Designing a minibinder for biofilm stress and motility protein A

The target is biofilm stress and motility protein A from Enterobacterales, possibly just one domain of it.

Target sequence: MCRLLTLLFILLTAGCSQLETRPEPPPPPTSRAQEVTRAQSQSLSQSRLGTVSVSEHGSPDDAERAIAAKANAAGAAYYYIQLVSETVMPGLWYSSAILYGPLTTASPQQ

The site spans several beta strands, nearby loops and a helix residue. The binder is a helical protein of 87 residues.

Starting binder: GPYSEYFESVDDFVDAILEVILESVKIIKEMVAKGEDKELIKAKIRANIKTLEETLKLLENDPDADPDPIKSVKLMIPDHKIFLAQQ

In silico complex, binder last:
Amino acid sequence: MCRLLTLLFILLTAGCSQLETRPEPPPPPTSRAQEVTRAQSQSLSQSRLGTVSVSEHGSPDDAERAIAAKANAAGAAYYYIQLVSETVMPGLWYSSAILYGPLTTASPQQ
Amino acid sequence: GPYSEYFESVDDFVDAILEVILESVKIIKEMVAKGEDKELIKAKIRANIKTLEETLKLLENDPDADPDPIKSVKLMIPDHKIFLAQQ
Repeated sequence: MCRLLTLLFILLTAGCSQLETRPEPPPPPTSRAQEVTRAQSQSLSQSRLGTVSVSEHGSPDDAERAIAAKANAAGAAYYYIQLVSETVMPGLWYSSAILYGPLTTASPQQ
Repeated sequence: GPYSEYFESVDDFVDAILEVILESVKIIKEMVAKGEDKELIKAKIRANIKTLEETLKLLENDPDADPDPIKSVKLMIPDHKIFLAQQ
């Protein structure tokens, strides 16, 4: 009982700085999709378009390049890569990203 | 729309499943590196394969499914089966 409460308190006080991270503005738009940080993606939540994913042989950079290519093909303004991970056998990399349109202040809508 | 905050498509749902699978892969690799019980390792690999095969059924039955998540699942299934056979 006390050990569980102590562990829970430690987890809460170990405090993910991510839980206290404030959204940041994304970079100015360009003609190409731009990778953003997690803090920047938080400012874009009202502009979310969906997700894309890839599986690529090679390196994690190969998977990230394929994500960028999909983001550009979709016409996204920004993308946040939420995962880059190797599967059980070496040399196959999975990545997924959230795509965003331009920054908006509008309320959530279709 | 208001439902976009949950899953905008089958592809968003599948991406969530694949994140869980890849976390399990990380755990499996750690168990192998530590020399954990092989039957436990095999059970986790088999659980991943089952989840991937069920996910593939959902994707193949959904006319809106993006072919890229299908490709990822189709690559991961034999990847896991090869690894299982090596354990």

Initially, binder helices 1 and 3 lie across target Tyr94, reaching Arg48 and Lys70 as well as the loop from Thr87 to Met89. All structures and outcomes here are computed, and none has been checked by experiment. Each mutant is made from, and compared with, the best design so far, called the working design.

1. Problem: Binder Asp79, in helix 3, hydrogen bonds to target Thr87 and the backbone of Val88 and Met89, and rests against Met89 and Leu92. Is Asp79 to Leu worth keeping? Solution: Yes, predicted binding improves, and Leu79 enters the working design. It touches only Met89, and the binder shifts, its Asp15 meeting target Gln82 and its Ser72 bonding to target Ser53. The new seating and a nonpolar partner for methionine may outweigh the lost hydrogen bonds.

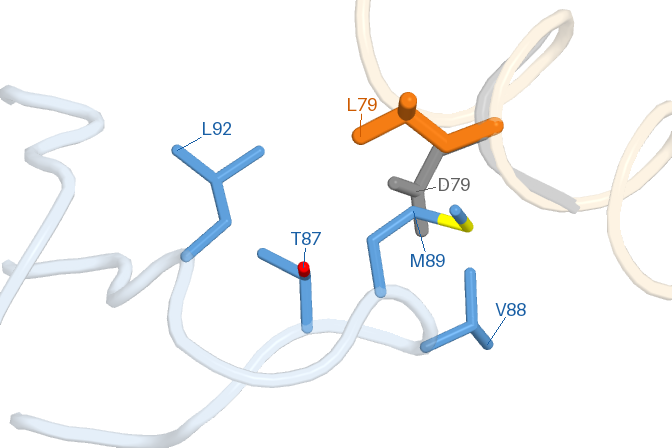
Binder Asp79 (gray) to Leu (orange), with target Thr87, Val88, Met89 and Leu92 in blue. In every panel, a dashed line is a polar contact in that particular model; a bond that most other predictions lack is treated as absent in the text.

2. Problem: Binder His80, in helix 3, lies against target Val88. Is the His80 to Asn mutant a poorer binder than the working design? Solution: Yes, it is predicted to be far poorer. Asn80 holds no lasting contact, and the binder sits differently. The smaller amide probably cannot cover valine as the ring does.

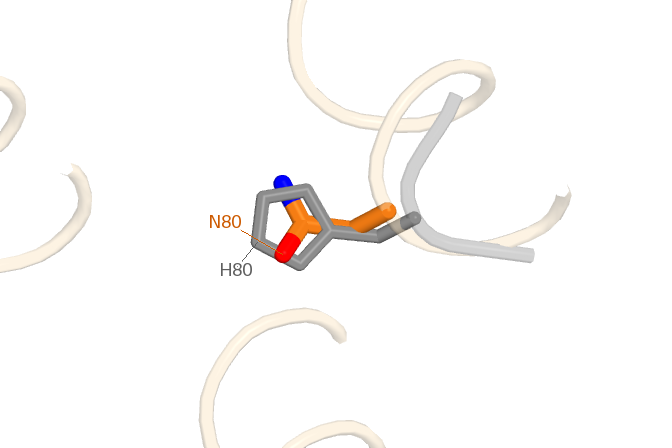
Binder His80 to Asn, with no target residue close enough to show.

3. Problem: Binder Leu22, in helix 1, nestles against target Leu83, Ser85 and Tyr94. What does Leu22 to Asp do to binding? Solution: Predicted binding is greatly reduced. Asp22 loses these contacts, probably because a short, charged side chain prefers water to this largely nonpolar patch.

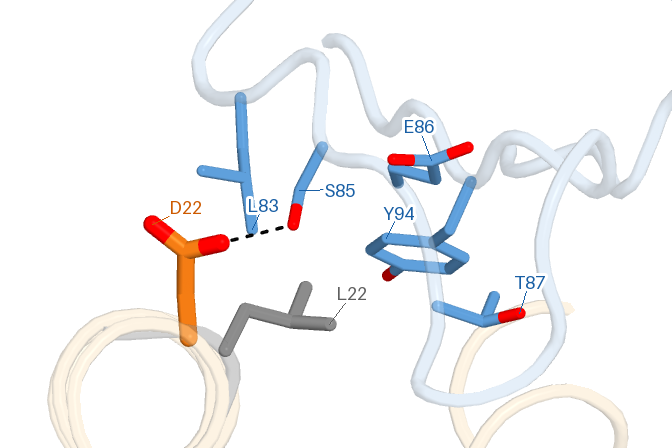
Binder Leu22 to Asp, with target Leu83, Ser85 and Tyr94.

4. Problem: Binder Lys29, in helix 1, forms a salt bridge with target Glu86, bonds to the Thr87 backbone and touches Val88. Does Lys29 to Tyr make a stronger binder? Solution: No, a far weaker one is predicted, and the complex cannot be modelled reliably. Tyrosine has no positive charge to offer Glu86, and its stiff ring may fit the loop poorly.

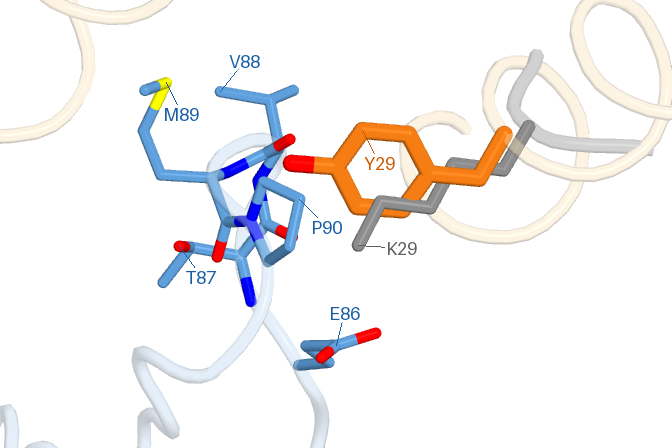
Binder Lys29 to Tyr, with target Glu86, Thr87 and Val88.

5. Problem: Binder Asp68, in helix 3, contacts target Val52, hydrogen bonds with Ser53 and forms a salt bridge with Lys70. Would Asp68 to Glu be worth adopting? Solution: No, predicted binding declines. Glu68 retains only the salt bridge. Since the charge is unchanged, the extra length probably spoils the close fit against the strand.

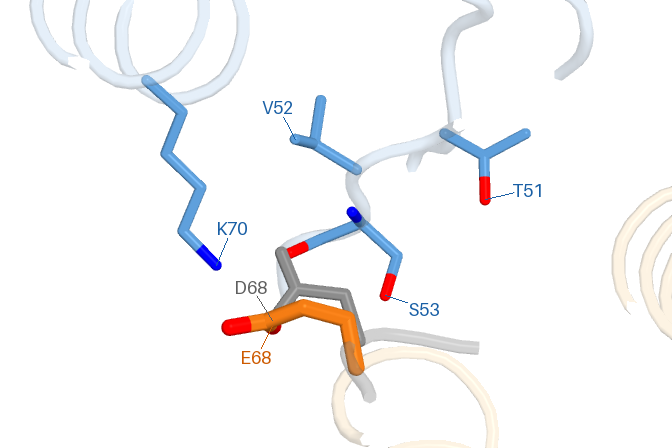
Binder Asp68 to Glu, with target Val52, Ser53 and Lys70.

6. Problem: Binder Leu22 to Arg puts a long, positive side chain where leucine meets target Leu83, Ser85 and Tyr94. Is this a poorer binder? Solution: Yes, far poorer in the prediction, which leaves its placement uncertain. With both aspartate and arginine faring badly, the patch seems to need a nonpolar partner.

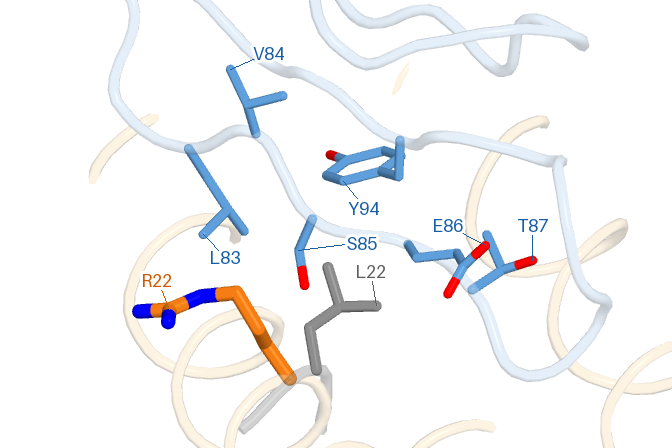
Binder Leu22 to Arg, with target Leu83, Ser85, Glu86 and Tyr94.

7. Problem: Binder Tyr6 sits in a loop, without persistent target contact. How does Tyr6 to Phe, which removes the ring's hydroxyl, affect binding? Solution: Predicted binding is enhanced, and Phe6 joins Leu79 in the working design. Phenylalanine has no regular target partner either, so the contacts do not explain the gain.

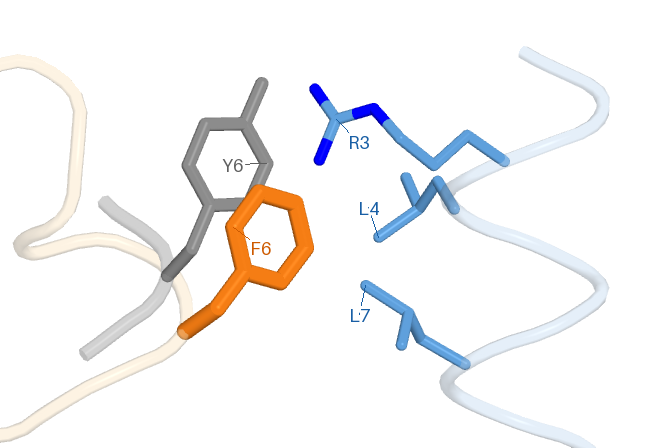
Binder Tyr6 to Phe, with target Arg3, Leu4 and Leu7.

8. Problem: Binder Lys50, in helix 2, lies off the interface. Does reversing its charge with Lys50 to Glu give a stronger binder? Solution: No, it is predicted to be weaker. Glu50 also stays clear of the target. Longer-range electrostatics or helix stability could be involved, but no contact accounts for the result.

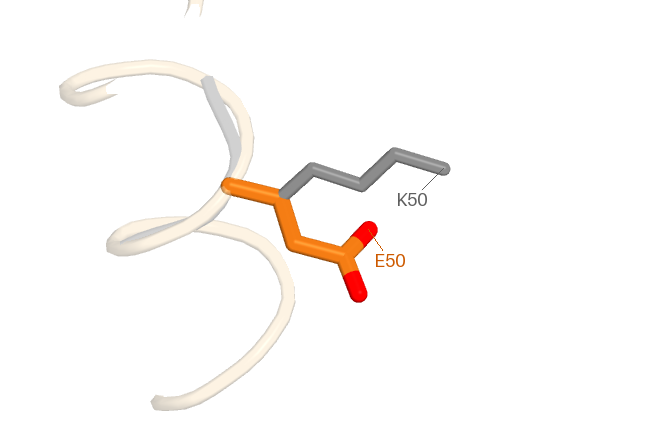
Binder Lys50 to Glu, with no target residue nearby.

9. Problem: Binder Phe83, in helix 3, leans on target Val88. Is Phe83 to Leu worth keeping? Solution: No, modelled binding declines. Leu83 still reaches Val88, so the broad aromatic ring may simply cover that valine better.

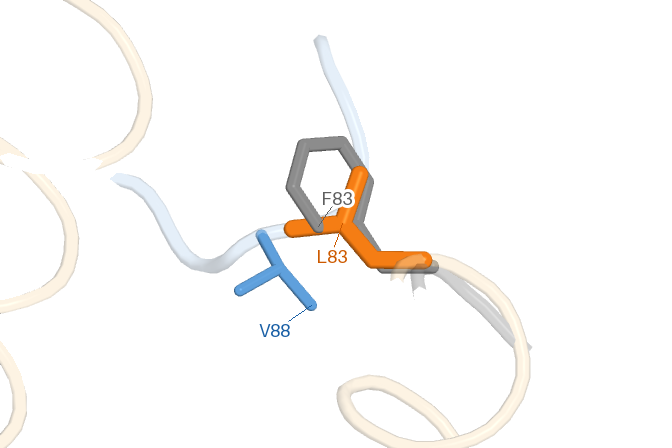
Binder Phe83 to Leu, with target Val88.

10. Problem: Binder Pro69, in helix 3, rests on target Thr51. Does Pro69 to Lys make a poorer binder? Solution: No, predicted binding is about equivalent, and proline stays. Lys69 hydrogen bonds to target Tyr94 and, through its own backbone, to Ser53. Binder Asp66 switches from target Thr51 to Ser53, while binder Asp11 and Asp68 lose some packing. Gains and losses appear to cancel.

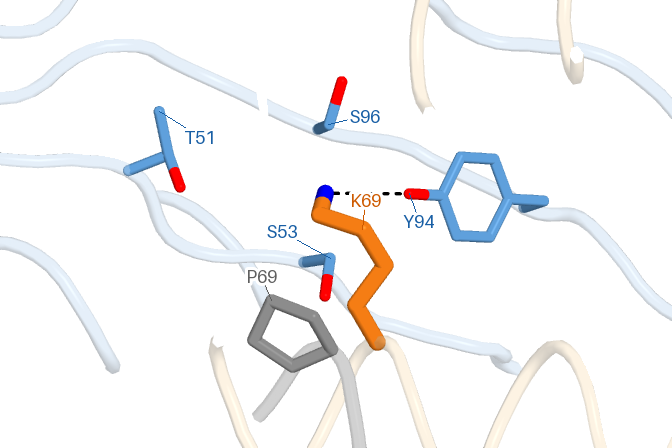
Binder Pro69 to Lys, with target Thr51, Ser53, Tyr94 and Ser96.

11. Problem: With Phe6 now in the binder, its His80 still touches target Val88. What does His80 to Asn do in this background? Solution: Predicted binding again drops steeply. Asn80 lets go of Val88, and binder Asp68 and Pro69 lose packing against target Ser53 and Thr51. A new salt bridge from binder Glu8 to target Arg48 apparently cannot compensate.

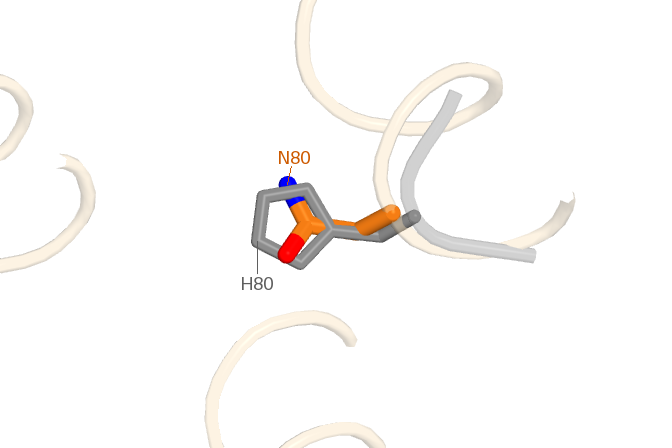
Binder His80 to Asn, with no target residue within drawing range.

12. Problem: Binder Glu19, in helix 1, only grazes target Leu83. Is the Glu19 to Gln mutant a stronger binder? Solution: No, it is predicted to be about equal and is not kept. Gln19 settles against Leu83, and new contacts include binder Pro2 and Phe13 with target Leu4 and Leu8. Binder Asp15, however, loses its hydrogen bond to target Gln82, which may offset them.

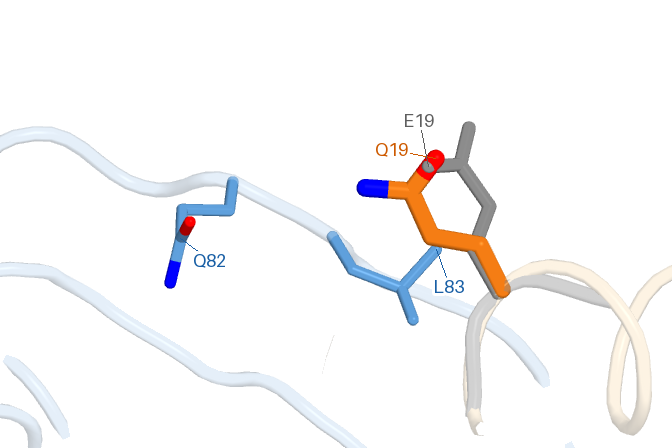
Binder Glu19 to Gln, with target Gln82 and Leu83.

13. Problem: Binder Val25, in helix 1, sits against target Val88. Would Val25 to Ile be worth adopting? Solution: No, computed binding declines. Ile25 touches Thr87 as well as Val88, but binder Leu22 parts from target Leu83. The added bulk may nudge the helix away from that strand.

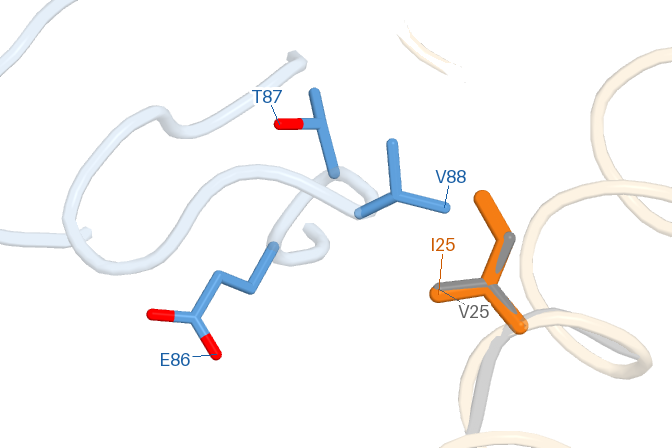
Binder Val25 to Ile, with target Glu86, Thr87 and Val88.

14. Problem: Binder Asp66, in a loop, hydrogen bonds to the backbone of target Thr51. Does Asp66 to Asn give a poorer binder? Solution: Yes, a much poorer one is predicted. The bond disappears, along with the packing of binder Asp68 and Pro69 against target Ser53 and Thr51. Asparagine is similar in size, so the charged carboxylate, a better hydrogen bond acceptor, probably matters.

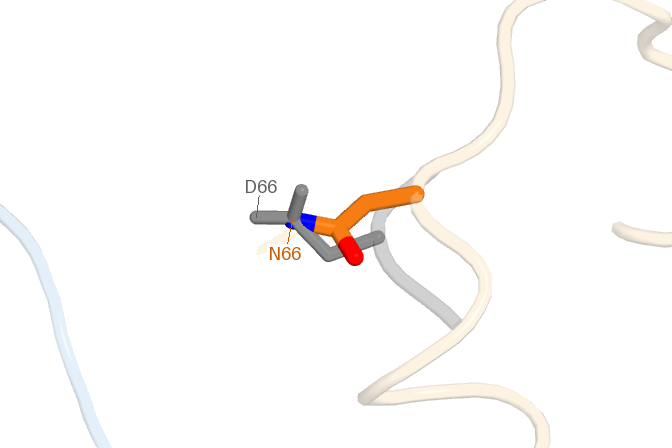
Binder Asp66 to Asn, with no target residue near enough to draw.

15. Problem: Binder His80 to Ile exchanges the ring lying on target Val88 for a branched hydrocarbon. What follows for binding? Solution: Predicted binding falls sharply, and no dependable arrangement emerges. Neither asparagine nor isoleucine substitutes, suggesting that histidine's flat shape or particular chemistry matters more than hydrophobicity alone.

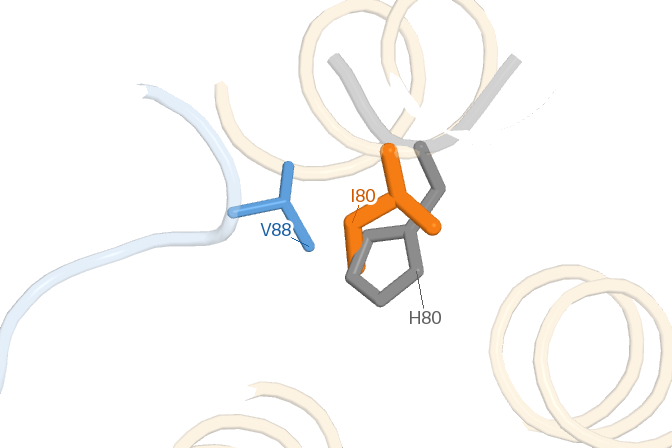
Binder His80 to Ile, with target Val88.

16. Problem: Binder Pro69 to Gln replaces the ring touching target Thr51 with a flexible, neutral side chain. Is this a stronger binder? Solution: No, it is modelled as far weaker. The binder shifts, its Asp66 loses the bond to target Thr51, and Gln69 only brushes target Ser53 and Tyr94. Lysine is tolerated here, so losing proline is not a sufficient explanation; glutamine probably lacks lysine's compensating hydrogen bonds.

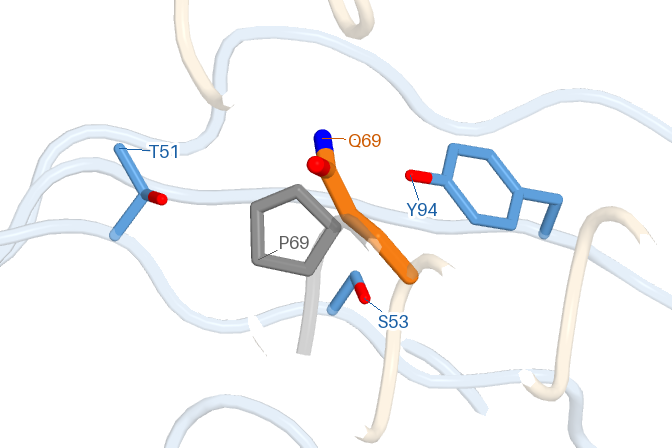
Binder Pro69 to Gln, with target Thr51, Ser53 and Tyr94.

17. Problem: Binder Asp66 to Leu puts a nonpolar side chain where aspartate bonds to the target's Thr51 backbone. Is it worth keeping? Solution: No, predicted binding declines greatly. Leu66 finds no stable contact, and binder Asp68 loses its packing against target Val52 and its hydrogen bonds with Ser53. Together with the asparagine result, this suggests that Asp66 steadies the start of helix 3 against the strand.

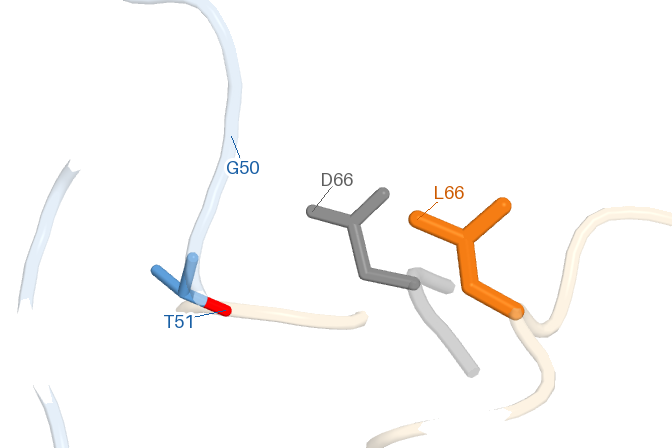
Binder Asp66 to Leu, with target Gly50 and Thr51.

18. Problem: Binder Leu18, in helix 1, presses against target Tyr94. Is the Leu18 to Arg mutant a poorer binder? Solution: Yes, it is expected to be far poorer, and its position on the target is unresolved. Burying a large, charged group where both binder helices meet Tyr94 is probably costly.

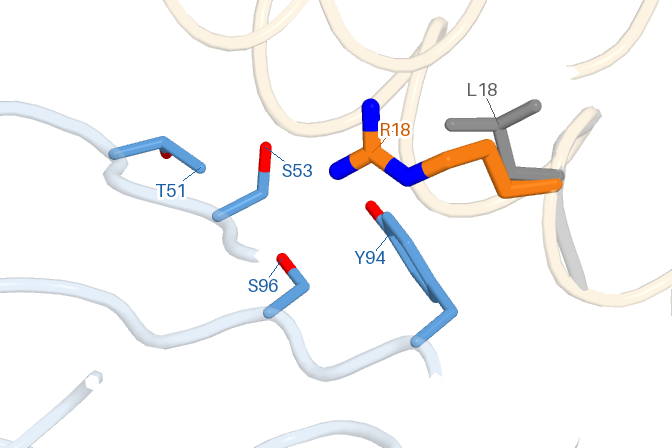
Binder Leu18 to Arg, with target Thr51, Ser53, Tyr94 and Ser96.

19. Problem: Binder Phe6, in its loop, has no consistent target partner. What does Phe6 to Met do to binding? Solution: Predicted binding is reduced. Met6 likewise has no partner, while binder Asp68 and Pro69 lose packing against target Ser53 and Thr51. The effect seems indirect, and contacts at position 6 do not explain why phenylalanine outdoes both methionine and tyrosine.

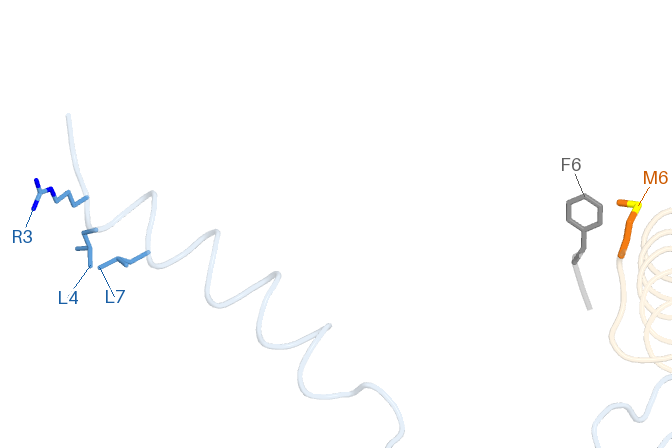
Binder Phe6 to Met, with target Arg3, Leu4 and Leu7.

The best design overall carries two replacements, Asp79 to Leu and Tyr6 to Phe. It is predicted to bind far better than the starting binder, and its interface is modelled with confidence.

Final binder: GPYSEFFESVDDFVDAILEVILESVKIIKEMVAKGEDKELIKAKIRANIKTLEETLKLLENDPDADPDPIKSVKLMIPLHKIFLAQQ

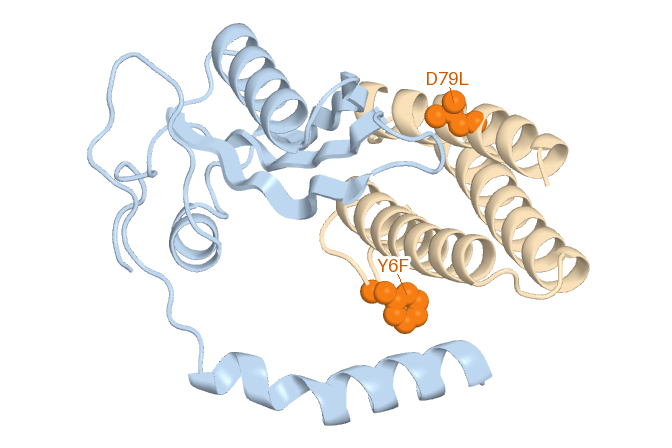
The final complex, with the target pale blue, the binder pale orange, and binder Phe6 and Leu79 as orange spheres.

What does this target want from a binder? The predictions favor nonpolar side chains around target Tyr94, supplied by binder Leu18, Leu22 and the untested Met76. At the target loop, they favor leucine at binder position 79 against Met89, with compact Val25 and the rings of His80 and Phe83 around target Val88.

The favored polar anchors are binder Lys29 for target Glu86, Asp66 for the target's Thr51 backbone, and the short Asp68 for target Ser53 and Lys70. Binder Asp12, Asp15 and Ser72 also make polar contacts, though no mutant tests them. Binder position 69 accepts proline or lysine, and Phe6 and Lys50 are preferred for reasons the contacts leave open.

The predictions argue against charge at binder position 22, arginine at 18, tyrosine at 29, glutamine at 69, larger side chains at 25 or 68, and losing the carboxylate at 66 or the rings at 80 and 83. Extra contacts alone do not ensure better predicted binding, especially when existing ones are given up to make them.